Biochemist: The target is a putative phage metallopeptidase domain-containing protein.

Its sequence is: MSAVFFEEAPEVREIAERIIDKHHPHLKDAKGVIGYYFRDGNSDWAGKAKKCTAFERHVTDYMLFVFINKDAWRVFTPDQRQALVDHELCHFKRKSERVWNEEKKVWEDKYDPANASESWQMREHDVEEFSEIIQRHGLWETGIERFAVAVREADYQMDLEDYEREQLRAVK

The starting minibinder is: MTEFERLPEDEQRRVIQRALTEARDGRFGVAEPGETFMLSDEVFKRLLSSPNMRAYAAAWLASQQ

The two are predicted to dock like this:
Amino acid sequence: MSAVFFEEAPEVREIAERIIDKHHPHLKDAKGVIGYYFRDGNSDWAGKAKKCTAFERHVTDYMLFVFINKDAWRVFTPDQRQALVDHELCHFKRKSERVWNEEKKVWEDKYDPANASESWQMREHDVEEFSEIIQRHGLWETGIERFAVAVREADYQMDLEDYEREQLRAVK
Amino acid sequence: MTEFERLPEDEQRRVIQRALTEARDGRFGVAEPGETFMLSDEVFKRLLSSPNMRAYAAAWLASQQ
């Protein structure tokens, strides 16, 4: 019989709330419904996002959980920790609708209530695919295409940053 | 006061951990089958402060006759 040990992860919450402010507008007024825990025990994952079950909501008043593998966290760099937390937050999808703001003349997102279970869905990764299928058939479905665009944009931004650093060194 | 509420805190901890472990459907956390939940002091005290958790633990303890 093995045991799994749970503890609160306030340092994960601190990182997550900064990331939410920057990258997850649909979570900004929902910070209080997310619980963050370290899990200490064997696992094959570094992090896991979960929509709370009815039981979990009943006893904790949270709607969502983020679990972080404590062993993985200890060996991750600060950049890896931020990427991991941001990744887990990407799993949280919130129902919304586009509404017209007549005064500002813009379309805005109206998010369903943070404290209602039906507001929340779990979002899967954009891609689960074999590399040889991409080699044989290309970007054959929408999720793979969106992922490929993101990769090309990340490469472009890294190239710009390298160019700018080279220009700064040359001025010395 | 329920039987659960009369217990010393260390016994209350054991009851909550067992009750969570046995709540297979709607399980708390991400435990694998056959794993036993262990809670840090902070998590335990937060759960113990929940009236819903206390009511659940009391009902679970009563059911163990």

Structural biologist: All structures and binding outcomes here come from computed models of the complex, not from measurements.

Biochemist: Would G26I in the binder tighten or loosen its grip on the target?

Structural biologist: Loosen it, the prediction says. Binder Gly26 sits in a loop, just grazing target Thr53 and Phe55, and with isoleucine the binder cannot be placed reliably. The loop may need glycine's flexibility or small size. The starting design remains the incumbent, the best so far and the base for the next swap.

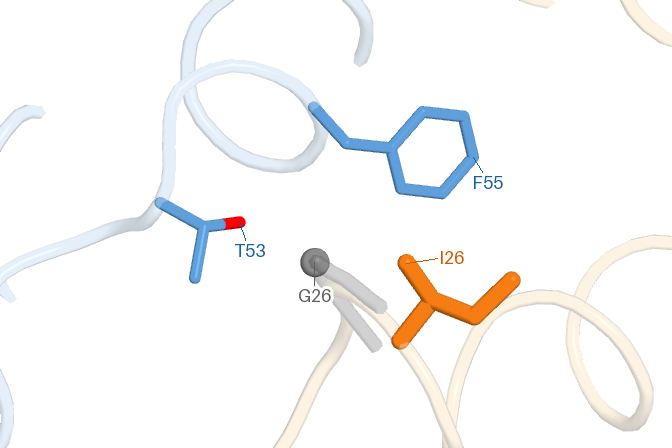
G26I overlaid on the earlier pose near target Thr53 and Phe55, with the old side chain gray, the new one orange and target residues blue. Throughout, dashed lines are the polar contacts of just the one model drawn; some don't hold up in repeat predictions, and the text doesn't count them.

Biochemist: Rate L47F with M53L as positive, negative or null for affinity.

Structural biologist: Negative, by prediction. The binder's Leu47, in helix 2, brushes target Val59 and Thr60, while its Met53, in helix 3, rests against that same valine. The variant has no dependable docking. Reshaping these hydrophobic side chains may spoil their fit, but I cannot blame either swap alone.

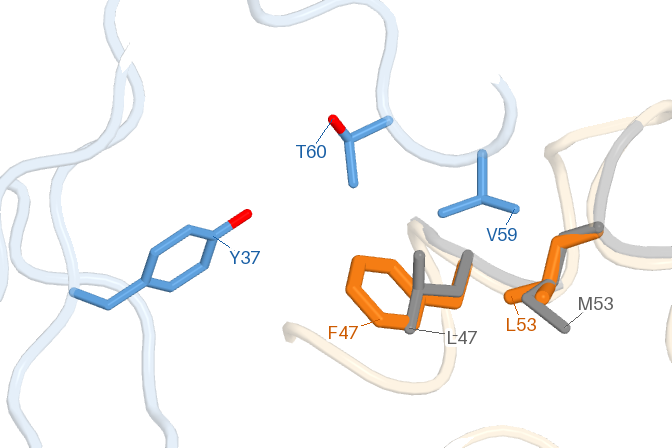
L47F and M53L with target Tyr37, Val59 and Thr60.

Biochemist: Is the S40M variant a gain or a loss for binding?

Structural biologist: A large predicted loss. Binder Ser40, in the loop just past the strand, lies against target Phe5 and Glu7 and shares a backbone hydrogen bond with target Phe6. Methionine leaves the binding mode uncertain. Its longer side chain probably lacks room where the backbones come so close.

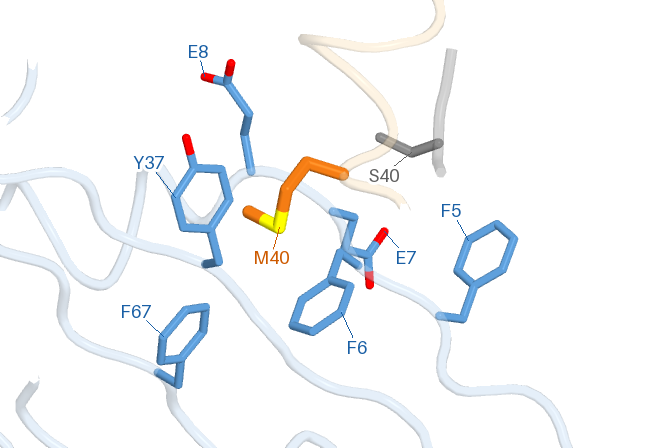
S40M overlaid on the earlier pose near target Phe5, Phe6 and Glu7.

Biochemist: Should I expect E35A to boost binding?

Structural biologist: No, expect a steep decline. Glu35, on the binder's strand, contacts target Val4 and forms a salt bridge with target Arg39. Alanine has neither the charge nor the reach, which may be why no convincing complex emerges.

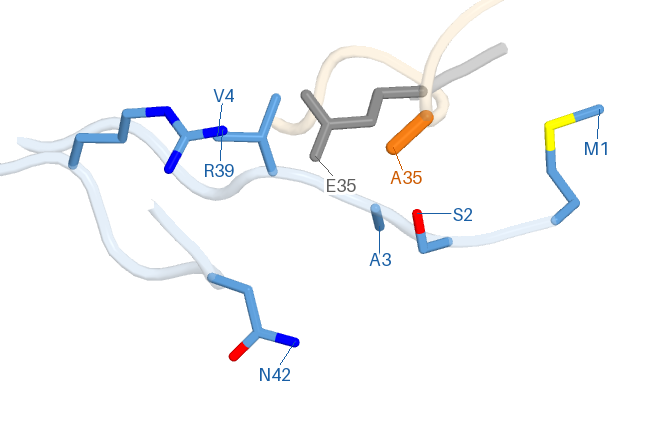
E35A overlaid on the earlier pose near target Val4 and Arg39.

Biochemist: Would L20V tighten or loosen the grip?

Structural biologist: Loosen it greatly, in the model. Leu20, in the binder's first helix, leans on target Phe55, and the valine variant has no trustworthy placement. Valine is still hydrophobic, but it is shorter and less suited to a helix, so it may fail to reach the ring.

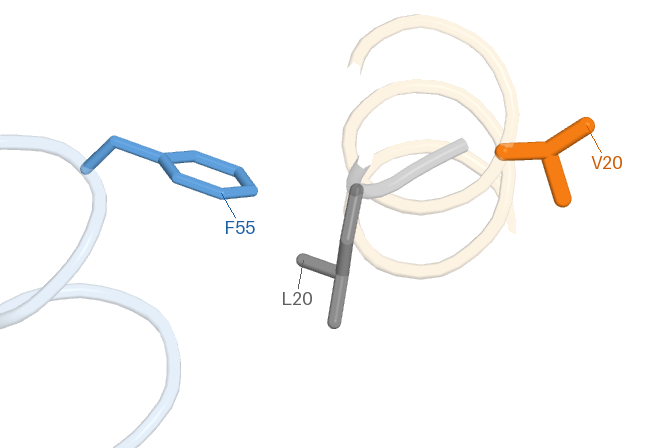
L20V overlaid on the earlier pose beside target Phe55.

Biochemist: Is Y56I positive, negative or null for affinity?

Structural biologist: Strongly negative, as computed. Binder Tyr56 also meets target Phe55, from helix 3. With isoleucine the docking becomes doubtful. My inference is that a compact, branched side chain cannot replace the broad surface of an aromatic ring.

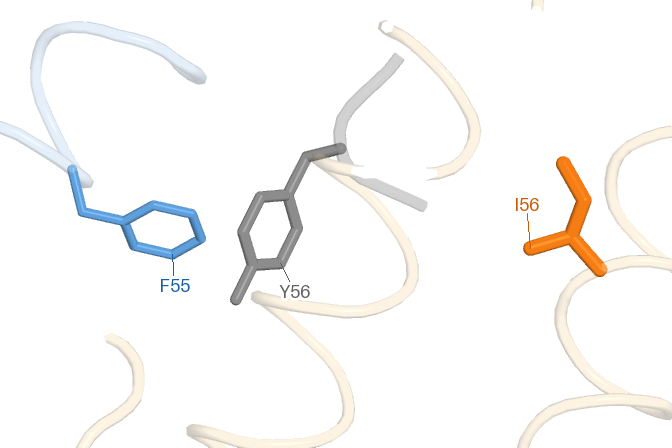
Y56I overlaid on the earlier pose beside target Phe55.

Biochemist: In your view, is S50Y a gain or a loss?

Structural biologist: Seemingly a heavy loss in predicted binding. Ser50, in a binder loop, hydrogen-bonds to the backbone of target Val59. Tyrosine keeps a hydroxyl but holds it much farther out on a bulky ring, probably too far for that bond. The model finds no secure arrangement.

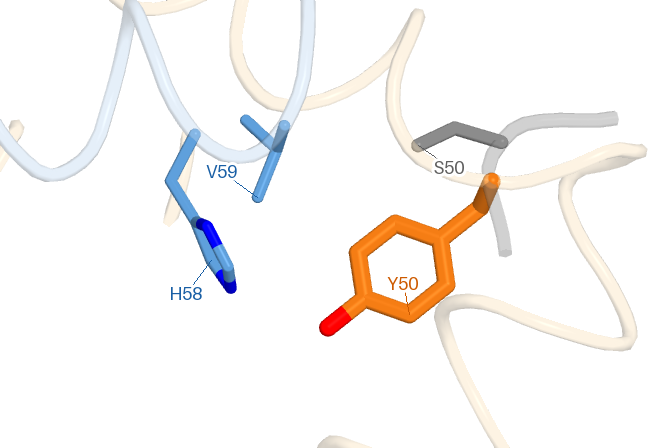
S50Y overlaid on the earlier pose near target His58 and Val59.

Biochemist: Should E35Q together with N52V boost binding?

Structural biologist: No, expect a sharp drop. Glutamine removes the charge that binder Glu35 offers target Arg39. Binder Asn52, in helix 3, touches target His58 and hydrogen-bonds to its backbone, a bond valine's side chain cannot make. The complex is unresolved, and either swap or both could be responsible.

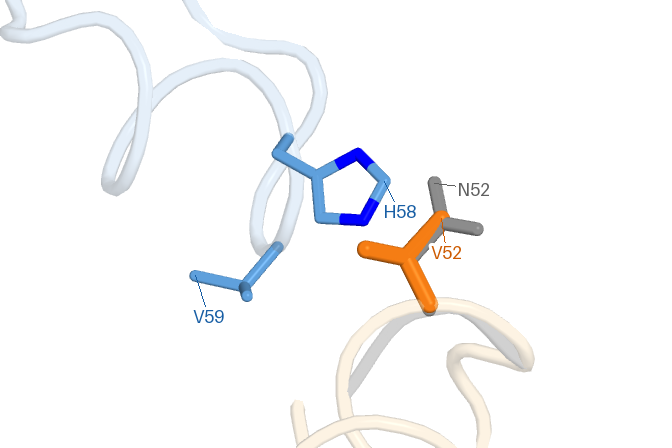
N52V overlaid on the earlier pose near target His58 and Val59.

Biochemist: Would N52H on its own tighten or loosen the hold?

Structural biologist: Loosen it considerably, the models suggest. Histidine can form hydrogen bonds, but its ring may not reproduce the geometry that binder Asn52 presents to the backbone of target His58. Without a reliable structure for the variant, that is tentative.

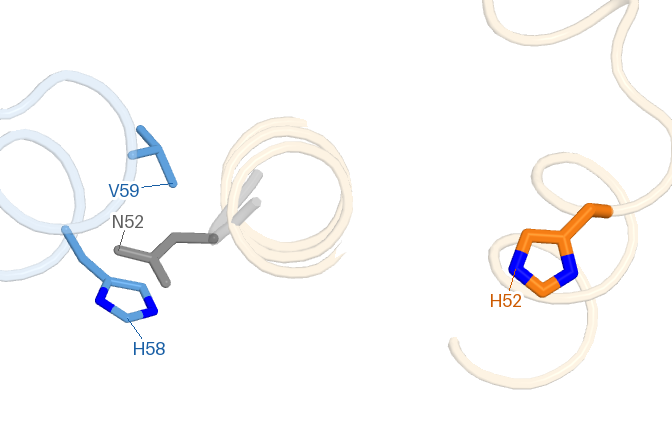
N52H overlaid on the earlier pose near target His58 and Val59.

Biochemist: Rate G26F plus S40F for affinity.

Structural biologist: Most likely very negative, going by the prediction. Rings replace small binder residues, Gly26 near target Thr53 and Phe55, and Ser40 against target Phe5 and Glu7. No credible docking results. Crowding would fit the earlier swaps at both positions, though this pair does not separate their effects.

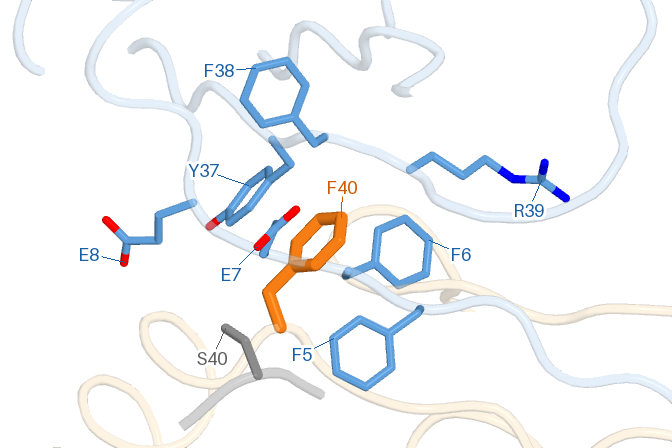
S40F overlaid on the earlier pose near target Phe5, Phe6, Glu7 and Tyr37.

Biochemist: Is R24P with S50N a gain or a loss?

Structural biologist: A large predicted gain, and this variant becomes the incumbent. Binder Arg24 has no lasting contact with the target, whereas Pro24 settles against target Phe55. Binder Asn50 keeps the hydrogen bond to the backbone of target Val59, nestles against that residue and adds a hydrogen bond to target Asp61. Binder Thr36 also picks up contact with target Ala3. Proline may steady its loop, and asparagine's amide can serve more partners than a hydroxyl, but neither swap can take the credit alone.

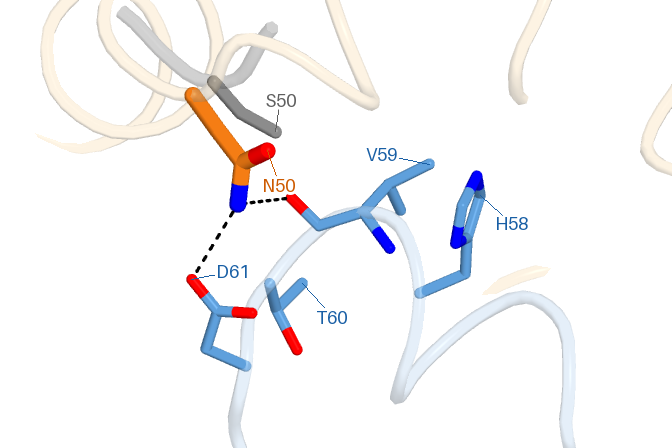
S50N with target His58, Val59, Thr60 and Asp61.

Biochemist: On that incumbent, should I expect N52S to boost binding?

Structural biologist: No, expect a major decline. Binder Ser52 still touches target His58, but asparagine's hydrogen bond to that residue's backbone is gone. Serine is probably too short. Taken with the histidine variant, this suggests that the position needs a particular reach and shape as well as polarity.

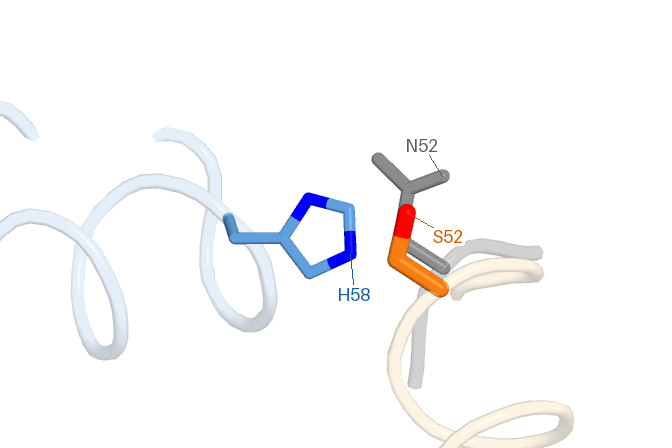
N52S beside target His58.

Biochemist: Would F28N tighten or loosen the grip?

Structural biologist: Loosen it severely, as modelled. Phe28, in a binder loop, lies against target Phe55, Glu56 and Thr60, while Asn28 meets target Lys50 instead. The loop's other contacts shift too: binder Pro24 leaves target Phe55, and binder Gly29 trades backbone hydrogen bonds with target Lys50 and Glu56 for bonding to Lys48. Binder Val30 gains a backbone hydrogen bond to target Arg39, but binder Glu32 ends up near the like-charged target Asp44. The ring seems to anchor the whole loop.

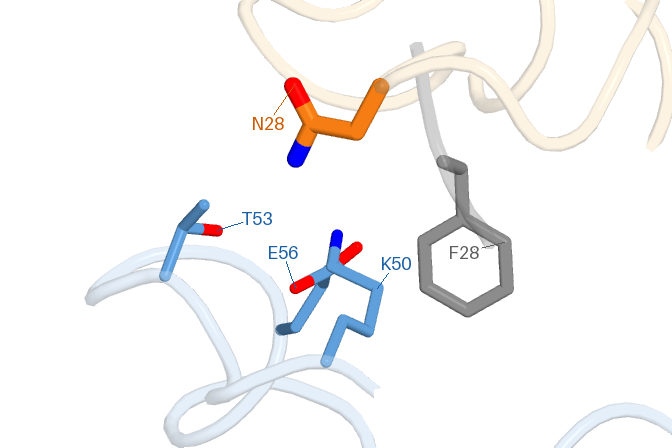
F28N, with the old binder overlaid on the new pose, near target Lys50, Thr53 and Glu56.

Biochemist: Is E35R positive, negative or null?

Structural biologist: Strongly negative for predicted affinity. Arginine puts a positive charge where binder Glu35 pairs with target Arg39, and the binder's placement becomes unreliable. Repulsion is plausible, though alanine also fares badly, so losing the acid may be enough.

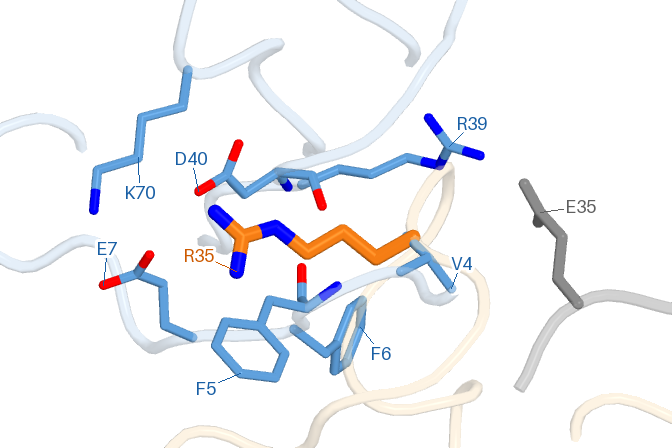
E35R overlaid on the earlier pose near target Val4 and Arg39.

Biochemist: Is the V30G variant a gain or a loss?

Structural biologist: A gain in computed binding, so it becomes the incumbent. Binder Val30 contacts target Trp45, Lys48 and Phe67. Glycine gives that up and makes a backbone hydrogen bond to target Arg39. Binder Asp25 gains hydrogen bonds to target Thr53 and the backbone of target Ala54, and binder Phe28 reaches target Val59, although binder Gly29 loses its bond to target Lys50. Glycine's freedom may let the loop seat itself better.

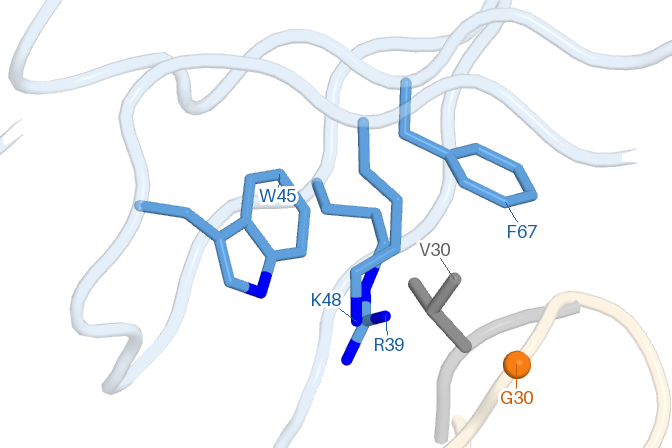
V30G with target Arg39, Trp45, Lys48 and Phe67.

Biochemist: Should I expect a boost from F37V?

Structural biologist: Yes, a boost is predicted, and the swap joins the incumbent. Binder Val37 lies against target Phe6, as the phenylalanine does. Binder Phe28 now also reaches that ring, and binder Gly29 gains a backbone hydrogen bond to target Arg39. In exchange, binder Pro24 parts from target Phe55, and binder Asp25 from target Thr53. Valine suits a strand, and its smaller size may make room for the neighboring loop.

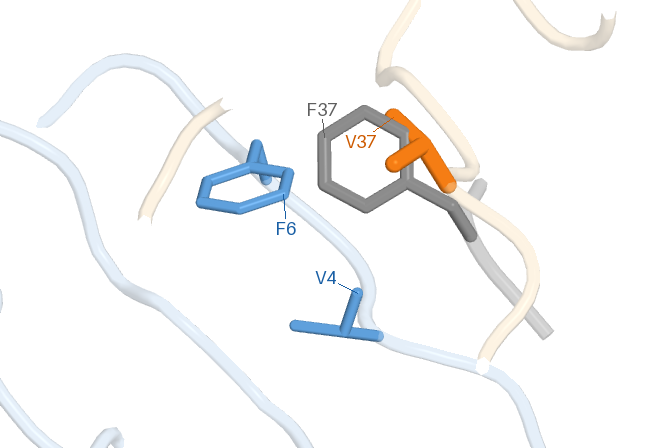
F37V with target Val4 and Phe6.

Biochemist: Would M38F tighten or loosen the hold?

Structural biologist: Neither, by prediction, so the incumbent keeps methionine. Either residue in the binder's strand makes backbone hydrogen bonds with target Val4 and Phe6 and rests on target Phe5. Phenylalanine adds contact with target Ala3 to no evident benefit, perhaps because backbone pairing matters most here.

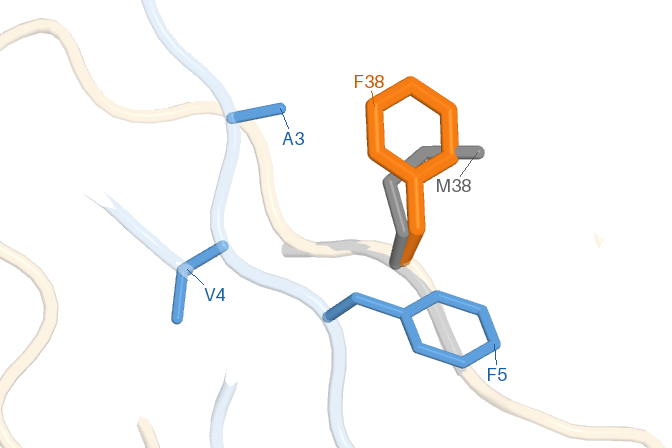
M38F with target Ala3, Val4 and Phe5.

Biochemist: Rate R46S as positive, negative or null for affinity.

Structural biologist: Null, in the models, and the incumbent stands. Arg46, in the binder's second helix, forms a salt bridge with target Glu8, which serine scarcely reaches. That bridge may be worth little, as is common when water competes for the charges.

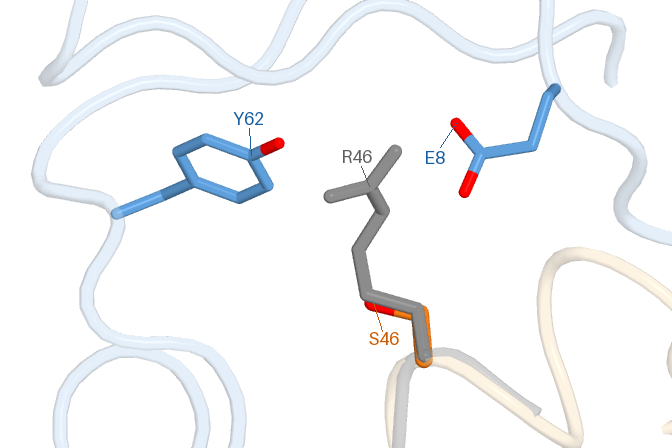
R46S with target Glu8 and Tyr62.

Biochemist: Is E5D a gain or a loss for binding?

Structural biologist: Seemingly neither; the prediction is a wash, and the swap is not kept. Neither glutamate nor aspartate at this binder loop position makes persistent contact with the target, and the charge is unchanged. Binder Phe28 loses contact with target Phe65, which nothing at the swapped position explains.

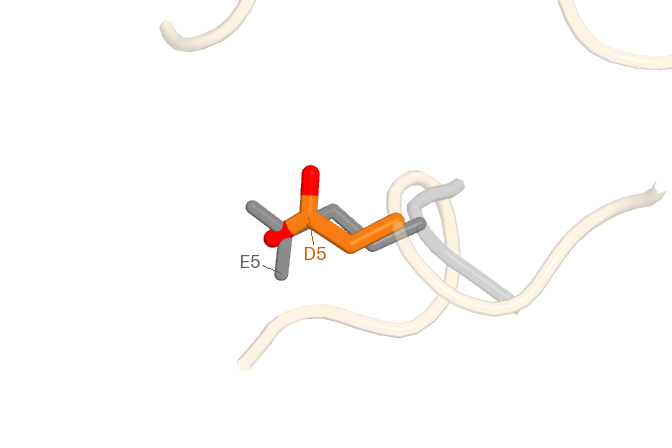
E5D, with no target residue close enough to be drawn.

Biochemist: Which design ranks best overall?

Structural biologist: The one carrying R24P, V30G, F37V and S50N. It is predicted to bind far better than the start, with a confidently modelled interface.

Its sequence is: MTEFERLPEDEQRRVIQRALTEAPDGRFGGAEPGETVMLSDEVFKRLLSNPNMRAYAAAWLASQQ

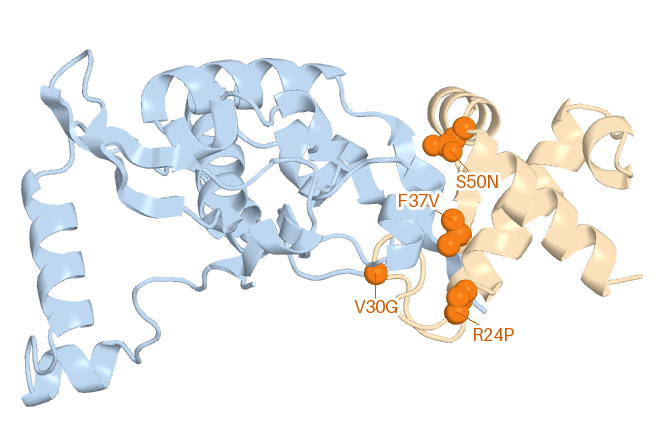
The whole final complex, with the target pale blue, the binder pale orange and side chains that differ from the start as orange spheres.

Biochemist: What does this target want from a binder?

Structural biologist: The predictions favor backbone pairing with the target's strand at Ser2, Val4 and Phe6, supplied by binder Thr36, Met38 and Ser40. Along that stretch of the binder they prefer valine to phenylalanine at 37, accept methionine or phenylalanine at 38, and favor a small serine at 40. They also favor glutamate at 35, although its salt bridge to target Arg39 is absent from the final model.

On the target's helix, they favor hydrophobic cover for Phe55 from binder Leu20, Ala23 and Tyr56, and for Val59 from binder Met53. The binder's long loop does best with an aromatic anchor at 28 and glycines at 26 and 30. Binder Asn50 and Asn52 supply hydrogen bonds to the backbone of target Val59 and His58, though the benefit of Asn50 is seen only together with Pro24.

On the binder, the models argue against bulky side chains at 26, 40 or 50, trimming Leu20, removing the rings at 28 or 56, and replacing Glu35 or Asn52.